# Side-chain replacements in a minibinder against UPF0178 protein GXY16_08815

The target was UPF0178 protein GXY16_08815 from Syntrophomonadaceae.

Target sequence: MRIIVDADACPVKETIVKIAGQYHLPVIMVSSTEHLITTPGTEIVMVDNHSQSADIYIANHCQPGDIIVTQDYGLAAIVMARGANAINPFGNIYTDDNIDRLLMQRYLNQKARKAREKTSRTSPRTREDNNRFEFGLNKLINTIDSTV

Starting binder sequence: DNELERMFNAVMRILDIEEEIFGPRATRYTNRMRRFFRNAYAHDRRELAEIEDPEERQRRVRISQEIYIENLEETRMDLVAAFLFNDDDDDDQ

Backbone model:
Amino acid sequence: MRIIVDADACPVKETIVKIAGQYHLPVIMVSSTEHLITTPGTEIVMVDNHSQSADIYIANHCQPGDIIVTQDYGLAAIVMARGANAINPFGNIYTDDNIDRLLMQRYLNQKARKAREKTSRTSPRTREDNNRFEFGLNKLINTIDSTV
Amino acid sequence: DNELERMFNAVMRILDIEEEIFGPRATRYTNRMRRFFRNAYAHDRRELAEIEDPEERQRRVRISQEIYIENLEETRMDLVAAFLFNDDDDDDQ
């Protein structure tokens, strides 16, 4: 079991490293930038800063039992088809039952942005957002361990 | 004018072609994307029916078309990443 992170779009990198350390899990940070801090127990994979390079790497290298941290619902859907697990930075575990709804929510948000409507998606992350992610990641790790 | 309907129908045909190219292992994913586009199109049809101003209606149609194209391109890239670069190159050579 590994945790693979789309690091360019991930606001919870510190929380991931903390929890992974508690469970002794390897972390792979996939990044197109050169400014990630190297931490013990974390591997950094640098990809080209061209569109979709991180998504392509993650989709091609994920394995059954891996945990993918991503906000990209399309990437989540494809890694789950390969037997991996996915969670977003707000603590929502992607499932076959919820992903259609999540894709529609993303679609509605995309429309609001292109329509020049003031969107509230710019709300800052809160302490409760981080707590929800921590709870969700712990729950997912424990669920995977119990099924092995 | 049914410009959005024509775009939706084209998207659905492209998904059919992509499923044929990548084979039955892609079916679960392409079916999910078909459901997504159907739901998005149904929502857009309801929204557009509420818009009286032809210029605003056309602007909303263009927005939906842009997002359909973007999501279709992402779908293709995900299919290539997940199924083209595996050891399981298909055996239809």
């Amino acid at each position: 079991m590994r945790i693979i992170v789309d690091a360019d779009a991930c606001p919870v990198k510190e929380t991931i490293v903390k929890i992974a350390g508690q469970y002794h899990l390897p972390v792979i940070m996939v990044s197109s930038t050169e400014h990630l801090i190297t931490t013990p127990g974390t591997e950094i994979v640098m990809v080209d800063n061209h569109s979709q390079s991180a998504d392509i790497y993650i989709a091609n290298h994920c394995q059954p039992g891996d945990i993918i941290v991503t906000q990209d619902y399309g990437l989540a859907a494809i890694v789950m088809a390969r037997g991996a697990n996915a969670i977003n930075p707000f603590g929502n575990i992607y499932t076959d039952d919820n992903i259609d709804r999540l894709l529609m929510q993303r679609y509605l948000n995309q429309k609001a942005r292109k329509a020049r409507e003031k969107t509230s998606r710019t709300s800052p992350r809160t302490r409760e957002d981080n707590n929800r992610f921590e709870f969700g990641l712990n729950k997912l790790i424990n669920t995977i361990d119990s099924t092995v | 004018d049914n410009e959005l309907e024509r775009m939706f129908n084209a998207v659905m045909r492209i998904l059919d072609i992509e499923e044929e190219i990548f084979g039955p292992r892609a079916t679960r994913y392409t079916n999910r994307m078909r459901r997504f586009f159907r739901n998005a199109y149904a929502h857009d049809r309801r929204e557009l029916a509420e818009i009286e101003d032809p210029e605003e209606r056309q602007r909303r149609v263009r927005i939906s078309q842009e997002i359909y194209i973007e999501n279709l391109e992402e779908t293709r890239m995900d299919l290539v990443a997940a199924f083209l670069f595996n050891d399981d190159d298909d055996d239809d050579q």

All structures and binding outcomes described here were computed, not measured.

## Helix 2, late helix 3 and the tail

N39R+M77R left predicted affinity about level with the starting design, which remained the current lead. On binder helix 2, Arg39 formed a salt bridge with target Asp100, whereas asparagine had only grazed target Met104. On helix 3, Arg77 lost methionine's contact with target Gln52, so gain and loss may have cancelled.

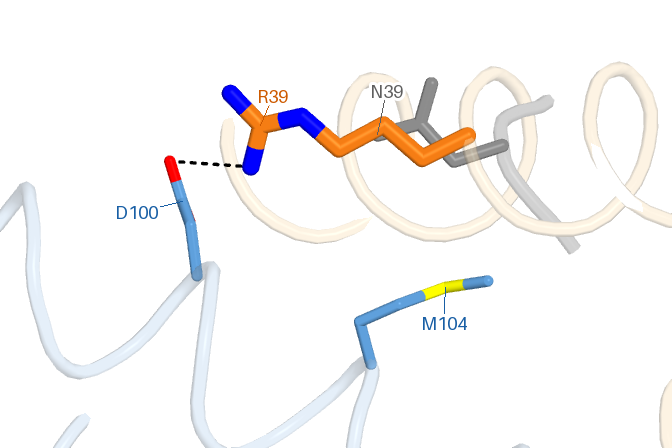
N39R beside target Asp100 and Met104, with the old side chain in gray, the new one in orange and target residues in blue. Each close-up shows one of several predicted models, with close polar atoms joined by dashes; a bond that most other predictions lack is treated as absent in the text.

E73A+F85L made no appreciable difference to predicted binding. Binder position 73, in helix 3, had no lasting target contact with either side chain. In the tail that follows this helix, position 85 merely exchanged a faint contact with target Asn60 for one with Ile56.

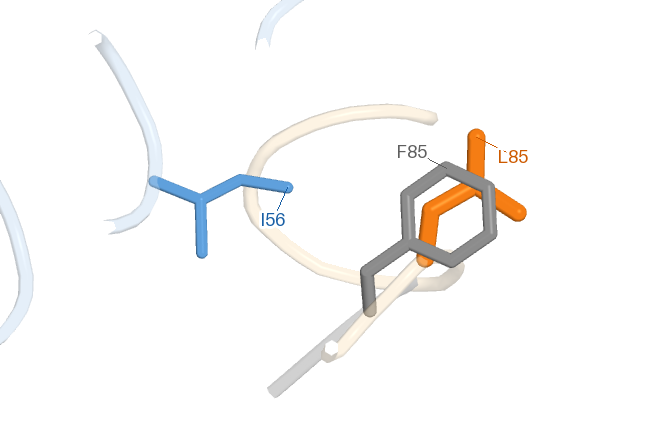
F85L near target Ile56, with the old binder superposed on the new pose.

With H43F+N86S, predicted affinity was again essentially unchanged. Phe43 in binder helix 2 kept histidine's contacts with target Met104 and Leu108 and also reached Lys111, suggesting that either ring suited this patch. Binder Ser86, like the asparagine, only brushed target Asn60 and Arg82.

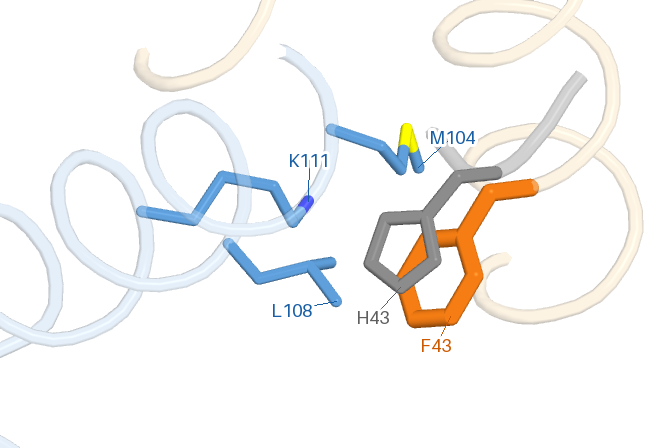
H43F with target Met104, Leu108 and Lys111.

A82S+N86E was predicted to impair binding. Ser82, late in binder helix 3, retained alanine's contact with target Ile78 and the backbone hydrogen bond to target Arg82, while binder Glu86 made no stable contact. Nearby, binder Ala81 and Phe83 lost their packing against target Ile56 and Ile78, respectively. The added polarity may have unsettled this hydrophobic patch.

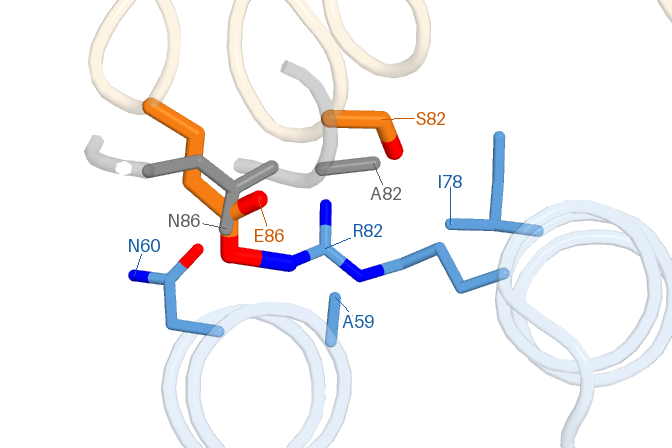
A82S+N86E with target Ala59, Asn60, Ile78 and Arg82.

## The middle of the helices and their flanks

The N71Q+N86Q variant was predicted to bind about as well as the current lead. Gln71 in binder helix 3 kept the hydrogen bond to target Arg106 but lost that to Gln110. Binder Gln86 turned a marginal contact with target Arg82 into a hydrogen bond, and gains and losses elsewhere appeared to balance too.

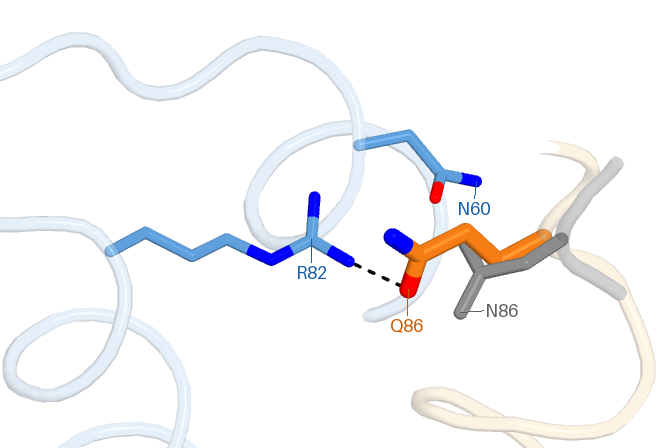
N86Q near target Asn60 and Arg82, with the old binder superposed on the new pose.

Predicted affinity was far lower for A40L+F83Y. Binder Ala40, in helix 2, had rested against target Tyr107, and binder Phe83, in helix 3, against target Ile78. The variant could not be placed reliably on the target, so its contacts were unknown. Crowding by the larger leucine was plausible, but the added tyrosine hydroxyl could also have contributed.

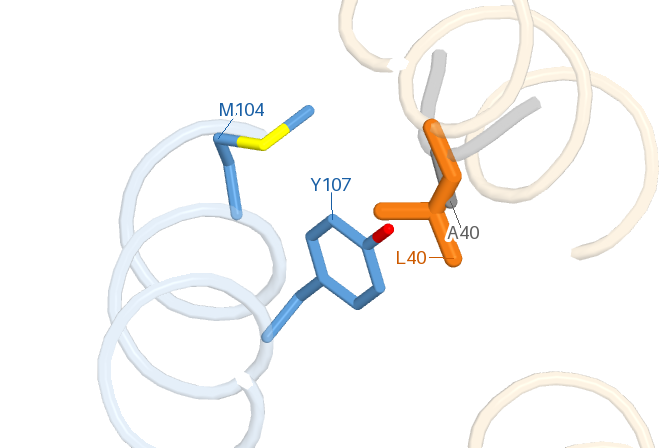
A40L with target Met104 and Tyr107.

F36L+D44H was predicted to impair binding severely, and it too gave no dependable model of the complex. In binder helix 2, Phe36 had lain against target Leu103 and Tyr107, while binder Asp44 had hydrogen-bonded to that tyrosine and paired with target Lys111. Removing both the aromatic ring and the negative charge probably disrupted the fit around target Tyr107.

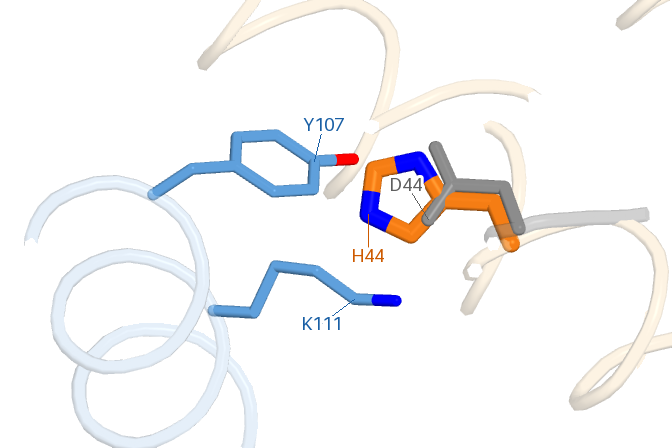
D44H near target Tyr107 and Lys111, with the variant superposed on the earlier design's pose.

I67V+D87S was predicted to improve binding and became the current lead, so both replacements were carried forward. Val67 in binder helix 3 touched target Tyr107, Gln110, Lys111 and Lys114, just as isoleucine had, and neighboring binder Glu66 gained packing against target Lys114. Tail position 87 had no persistent contact before or after. The smaller valine may have eased the fit, but the contacts did not clearly explain the gain.

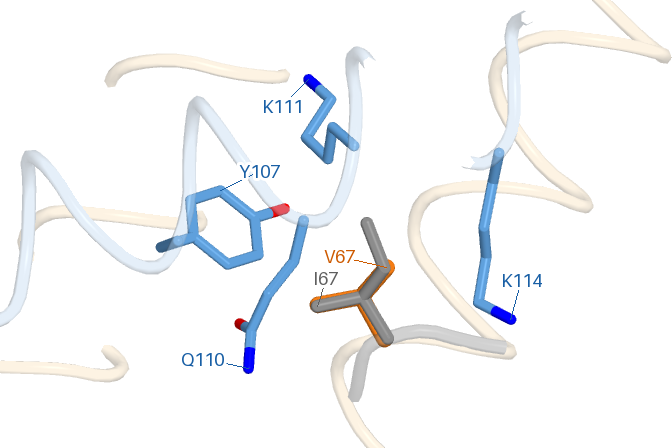
I67V with target Tyr107, Gln110, Lys111 and Lys114.

## Polar contacts around target Asp100, Arg106 and Lys114

Relative to this new lead, R32N+N39L had lower predicted affinity. Arg32 in binder helix 2 had formed salt bridges with target Asp96 and Asp100 while lying along Ile99 and Leu103. The shorter, neutral asparagine retained only a hydrogen bond to target Asp96 and contact with Ile99. Binder Leu39 newly touched target Asp100 but offered no charge to pair with it.

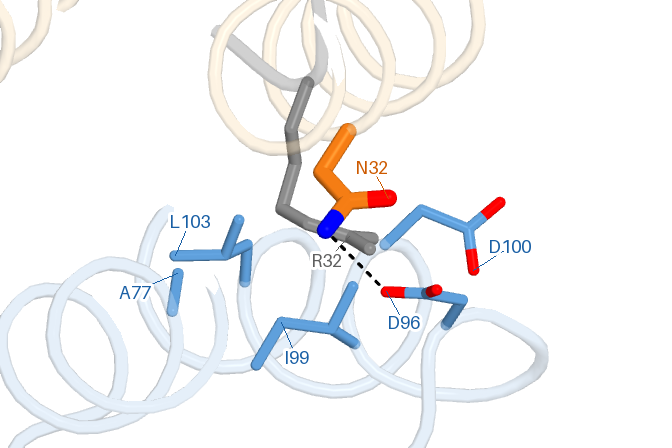
R32N with target Asp96, Ile99, Asp100 and Leu103.

E66R+A82G also lowered predicted affinity. At binder position 66, in helix 3, a salt bridge to target Lys114 gave way to a close approach of positive charges. Binder Gly82 kept the backbone hydrogen bond to target Arg82 but lost alanine's packing against that residue and target Ile78. Either could have mattered, as could the loss of the bridge from binder Arg60 to target Glu117.

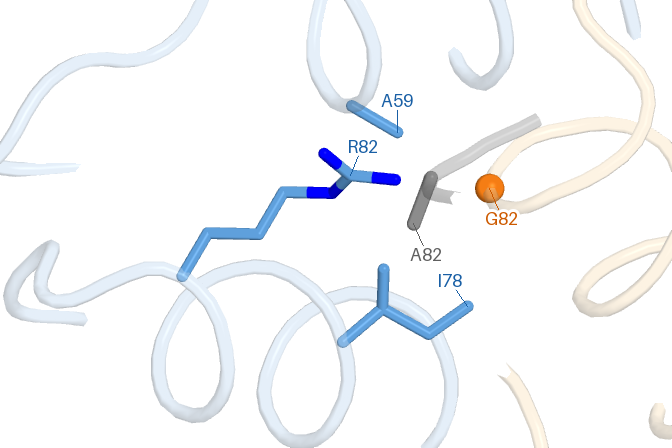
A82G with target Ala59, Ile78 and Arg82.

The paired replacements E74A+F83L were predicted to impair binding. Neither new side chain in binder helix 3 held on to the target: Ala74 gave up a salt bridge to target Arg106, and Leu83 lost the ring's packing against target Ile78 and Arg82. Removing glutamate from the vicinity of target Asp55 and Asp72 may have relieved repulsion, but apparently too little to compensate.

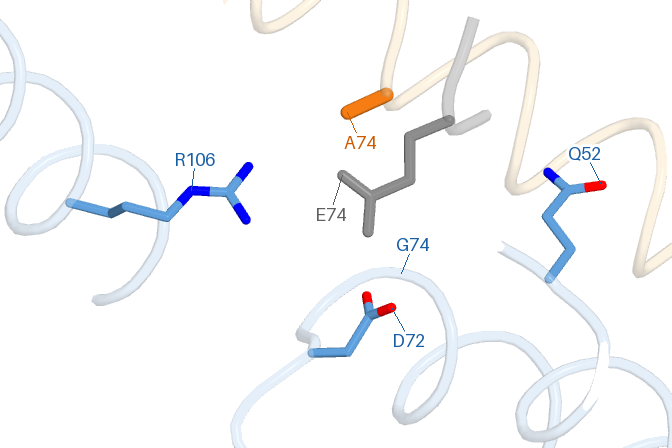
E74A with target Gln52, Asp72, Gly74 and Arg106.

For N71K+E74Y, predicted affinity fell far below that of the current lead. Binder Asn71 and Glu74 had both engaged target Arg106, through a hydrogen bond and a salt bridge. Lysine instead placed a positive charge beside that arginine, and tyrosine only skimmed target Gln52. Exchanging attraction for repulsion may explain the size of the drop.

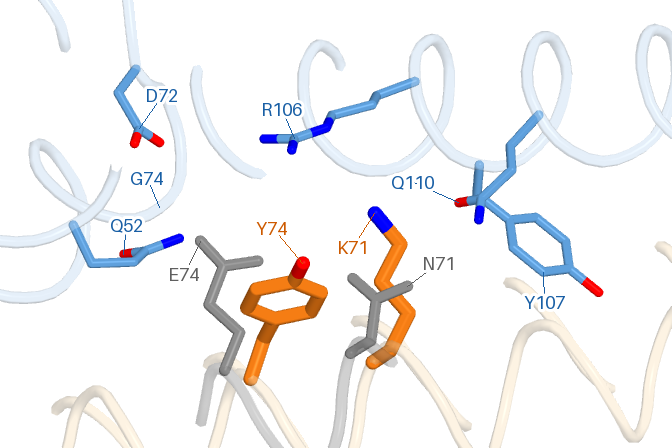
N71K+E74Y with target Gln52, Asp72, Arg106 and Gln110.

Predicted affinity was lower with R32Q+N71L. Binder Gln32 still touched target Ile99 but lacked the salt bridges to Asp96 and Asp100. Binder Leu71 traded hydrogen bonds with target Arg106 and Gln110 for packing against target Tyr73. Packing alone seemed a poor substitute for these polar interactions.

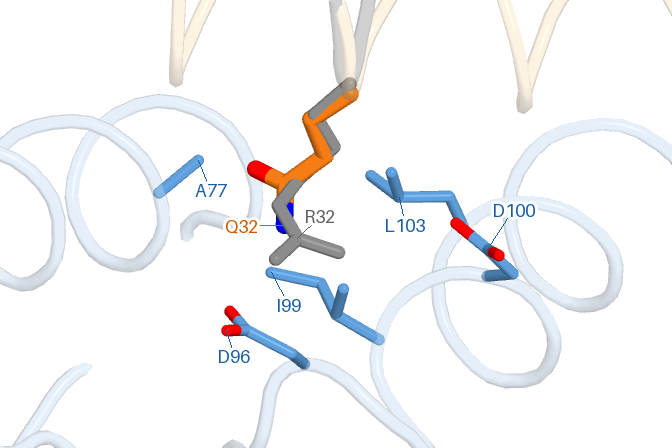
R32Q with target Asp96, Ile99, Asp100 and Leu103.

## Helix 3 along its length, and neighboring helix 2

N71T+A81I was predicted to impair binding. Binder Thr71 lost asparagine's hydrogen bonds and made no stable contact, while binder Ile81 lay against target Ile56 as alanine had. Losing the link to target Arg106 was a likely cause, since the tolerated glutamine had preserved it, although extra bulk at position 81 could not be excluded.

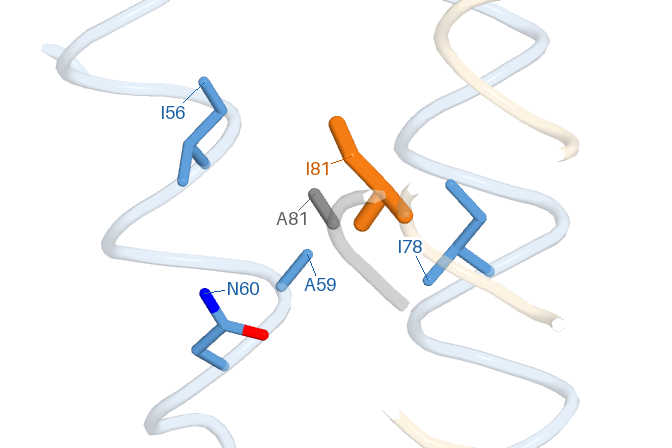
A81I with target Ile56, Ala59, Asn60 and Ile78.

The R35I+A82W variant had lower predicted affinity. Ile35 in binder helix 2 touched target Asp100 without arginine's salt bridge. Binder Trp82 contacted target Ile78 but lost alanine's interactions with target Arg82, and binder Phe83 came away from target Ile78. Together with the serine and glycine variants, this suggested that alanine suited position 82, though each carried a second replacement.

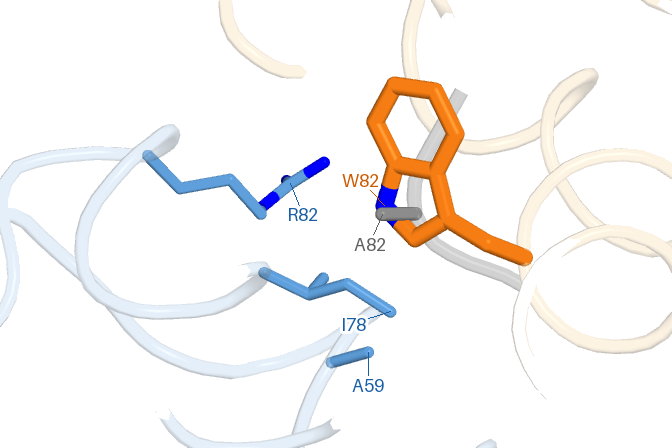
A82W with target Ala59, Ile78 and Arg82.

A40R+I63Q was predicted to impair binding greatly, and no trustworthy bound arrangement emerged. Ile63 in binder helix 3 had offered a nonpolar surface to target Lys111, Lys114 and Ala115, which glutamine might supply less well. Arginine at binder position 40, like leucine earlier, may have been too large to sit against target Tyr107.

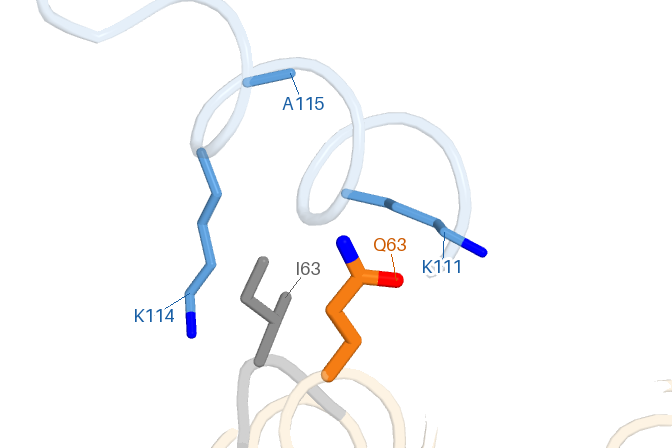
I63Q with target Lys111, Lys114 and Ala115.

D78Y+D88N gave far higher predicted affinity and became the current lead. Asp78 in binder helix 3 had touched only target Ile78. Tyrosine extended across target Asp55, Ala59, Gly74, Leu75 and Ile78 and hydrogen-bonded to Asp55. Nearby, binder Ala81 and Asn86 gained hydrogen bonds to target Asn60 and Arg82, respectively, while binder Ala82 lost its backbone bond. A ring tipped with a hydroxyl probably suited this largely nonpolar, acid-edged site better than a carboxylate did. Tail position 88 stayed out of steady contact, although its contribution was not tested separately.

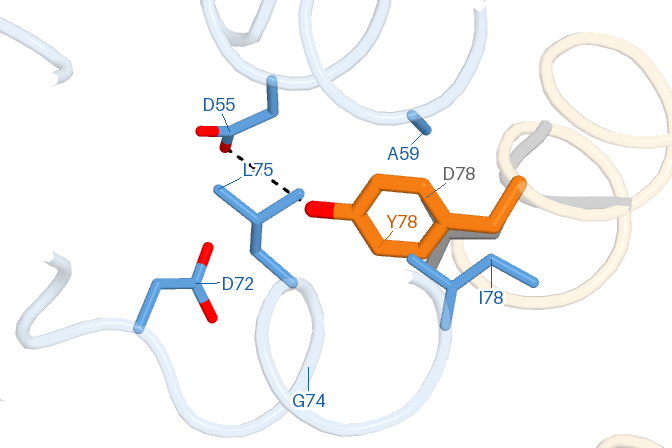
D78Y with target Asp55, Ala59, Gly74, Leu75 and Ile78.

## The interface as a whole

The best design overall carried I67V+D78Y+D87S+D88N. Its predicted affinity was far higher than that of the starting design, and its interface was modelled with confidence.

Final binder sequence: DNELERMFNAVMRILDIEEEIFGPRATRYTNRMRRFFRNAYAHDRRELAEIEDPEERQRRVRISQEVYIENLEETRMYLVAAFLFNSNDDDDQ

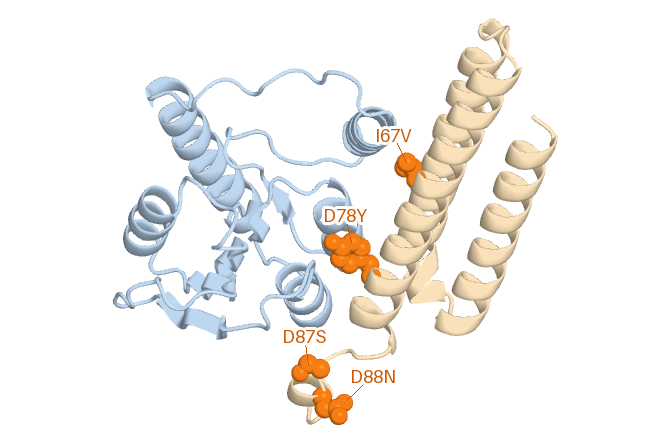
The final complex, with the target in pale blue, the binder in pale orange and side chains that differ from the start as orange spheres.

Because replacements always came in pairs, preferences at single positions remained inferences. The predictions favored a binder that covered the target patch between Asp55 and Ile78 with tyrosine at position 78, supported by binder Ala81, Ala82 and Phe83. They also favored a close fit around target Tyr107, with an aromatic ring at binder position 36, a small side chain at 40, aspartate at 44 and a compact branched residue such as valine at 67, beside nonpolar Ile63.

Around these patches, the predictions favored complementary charges and hydrogen bonds. Binder Arg32 and Arg35 faced the target's acidic Asp96 and Asp100 site, and binder Glu66 paired with target Lys114. Target Arg106 was best served by an amide at binder position 71 together with glutamate at 74.

Binder positions 43, 73, 77 and 85 tolerated the replacements tried, with no predicted benefit. The predictions argued against adding bulk at binder position 40, departing from alanine at 82 or phenylalanine at 83, removing the arginines that faced the target's aspartates, and placing positive charge beside target Arg106 or Lys114.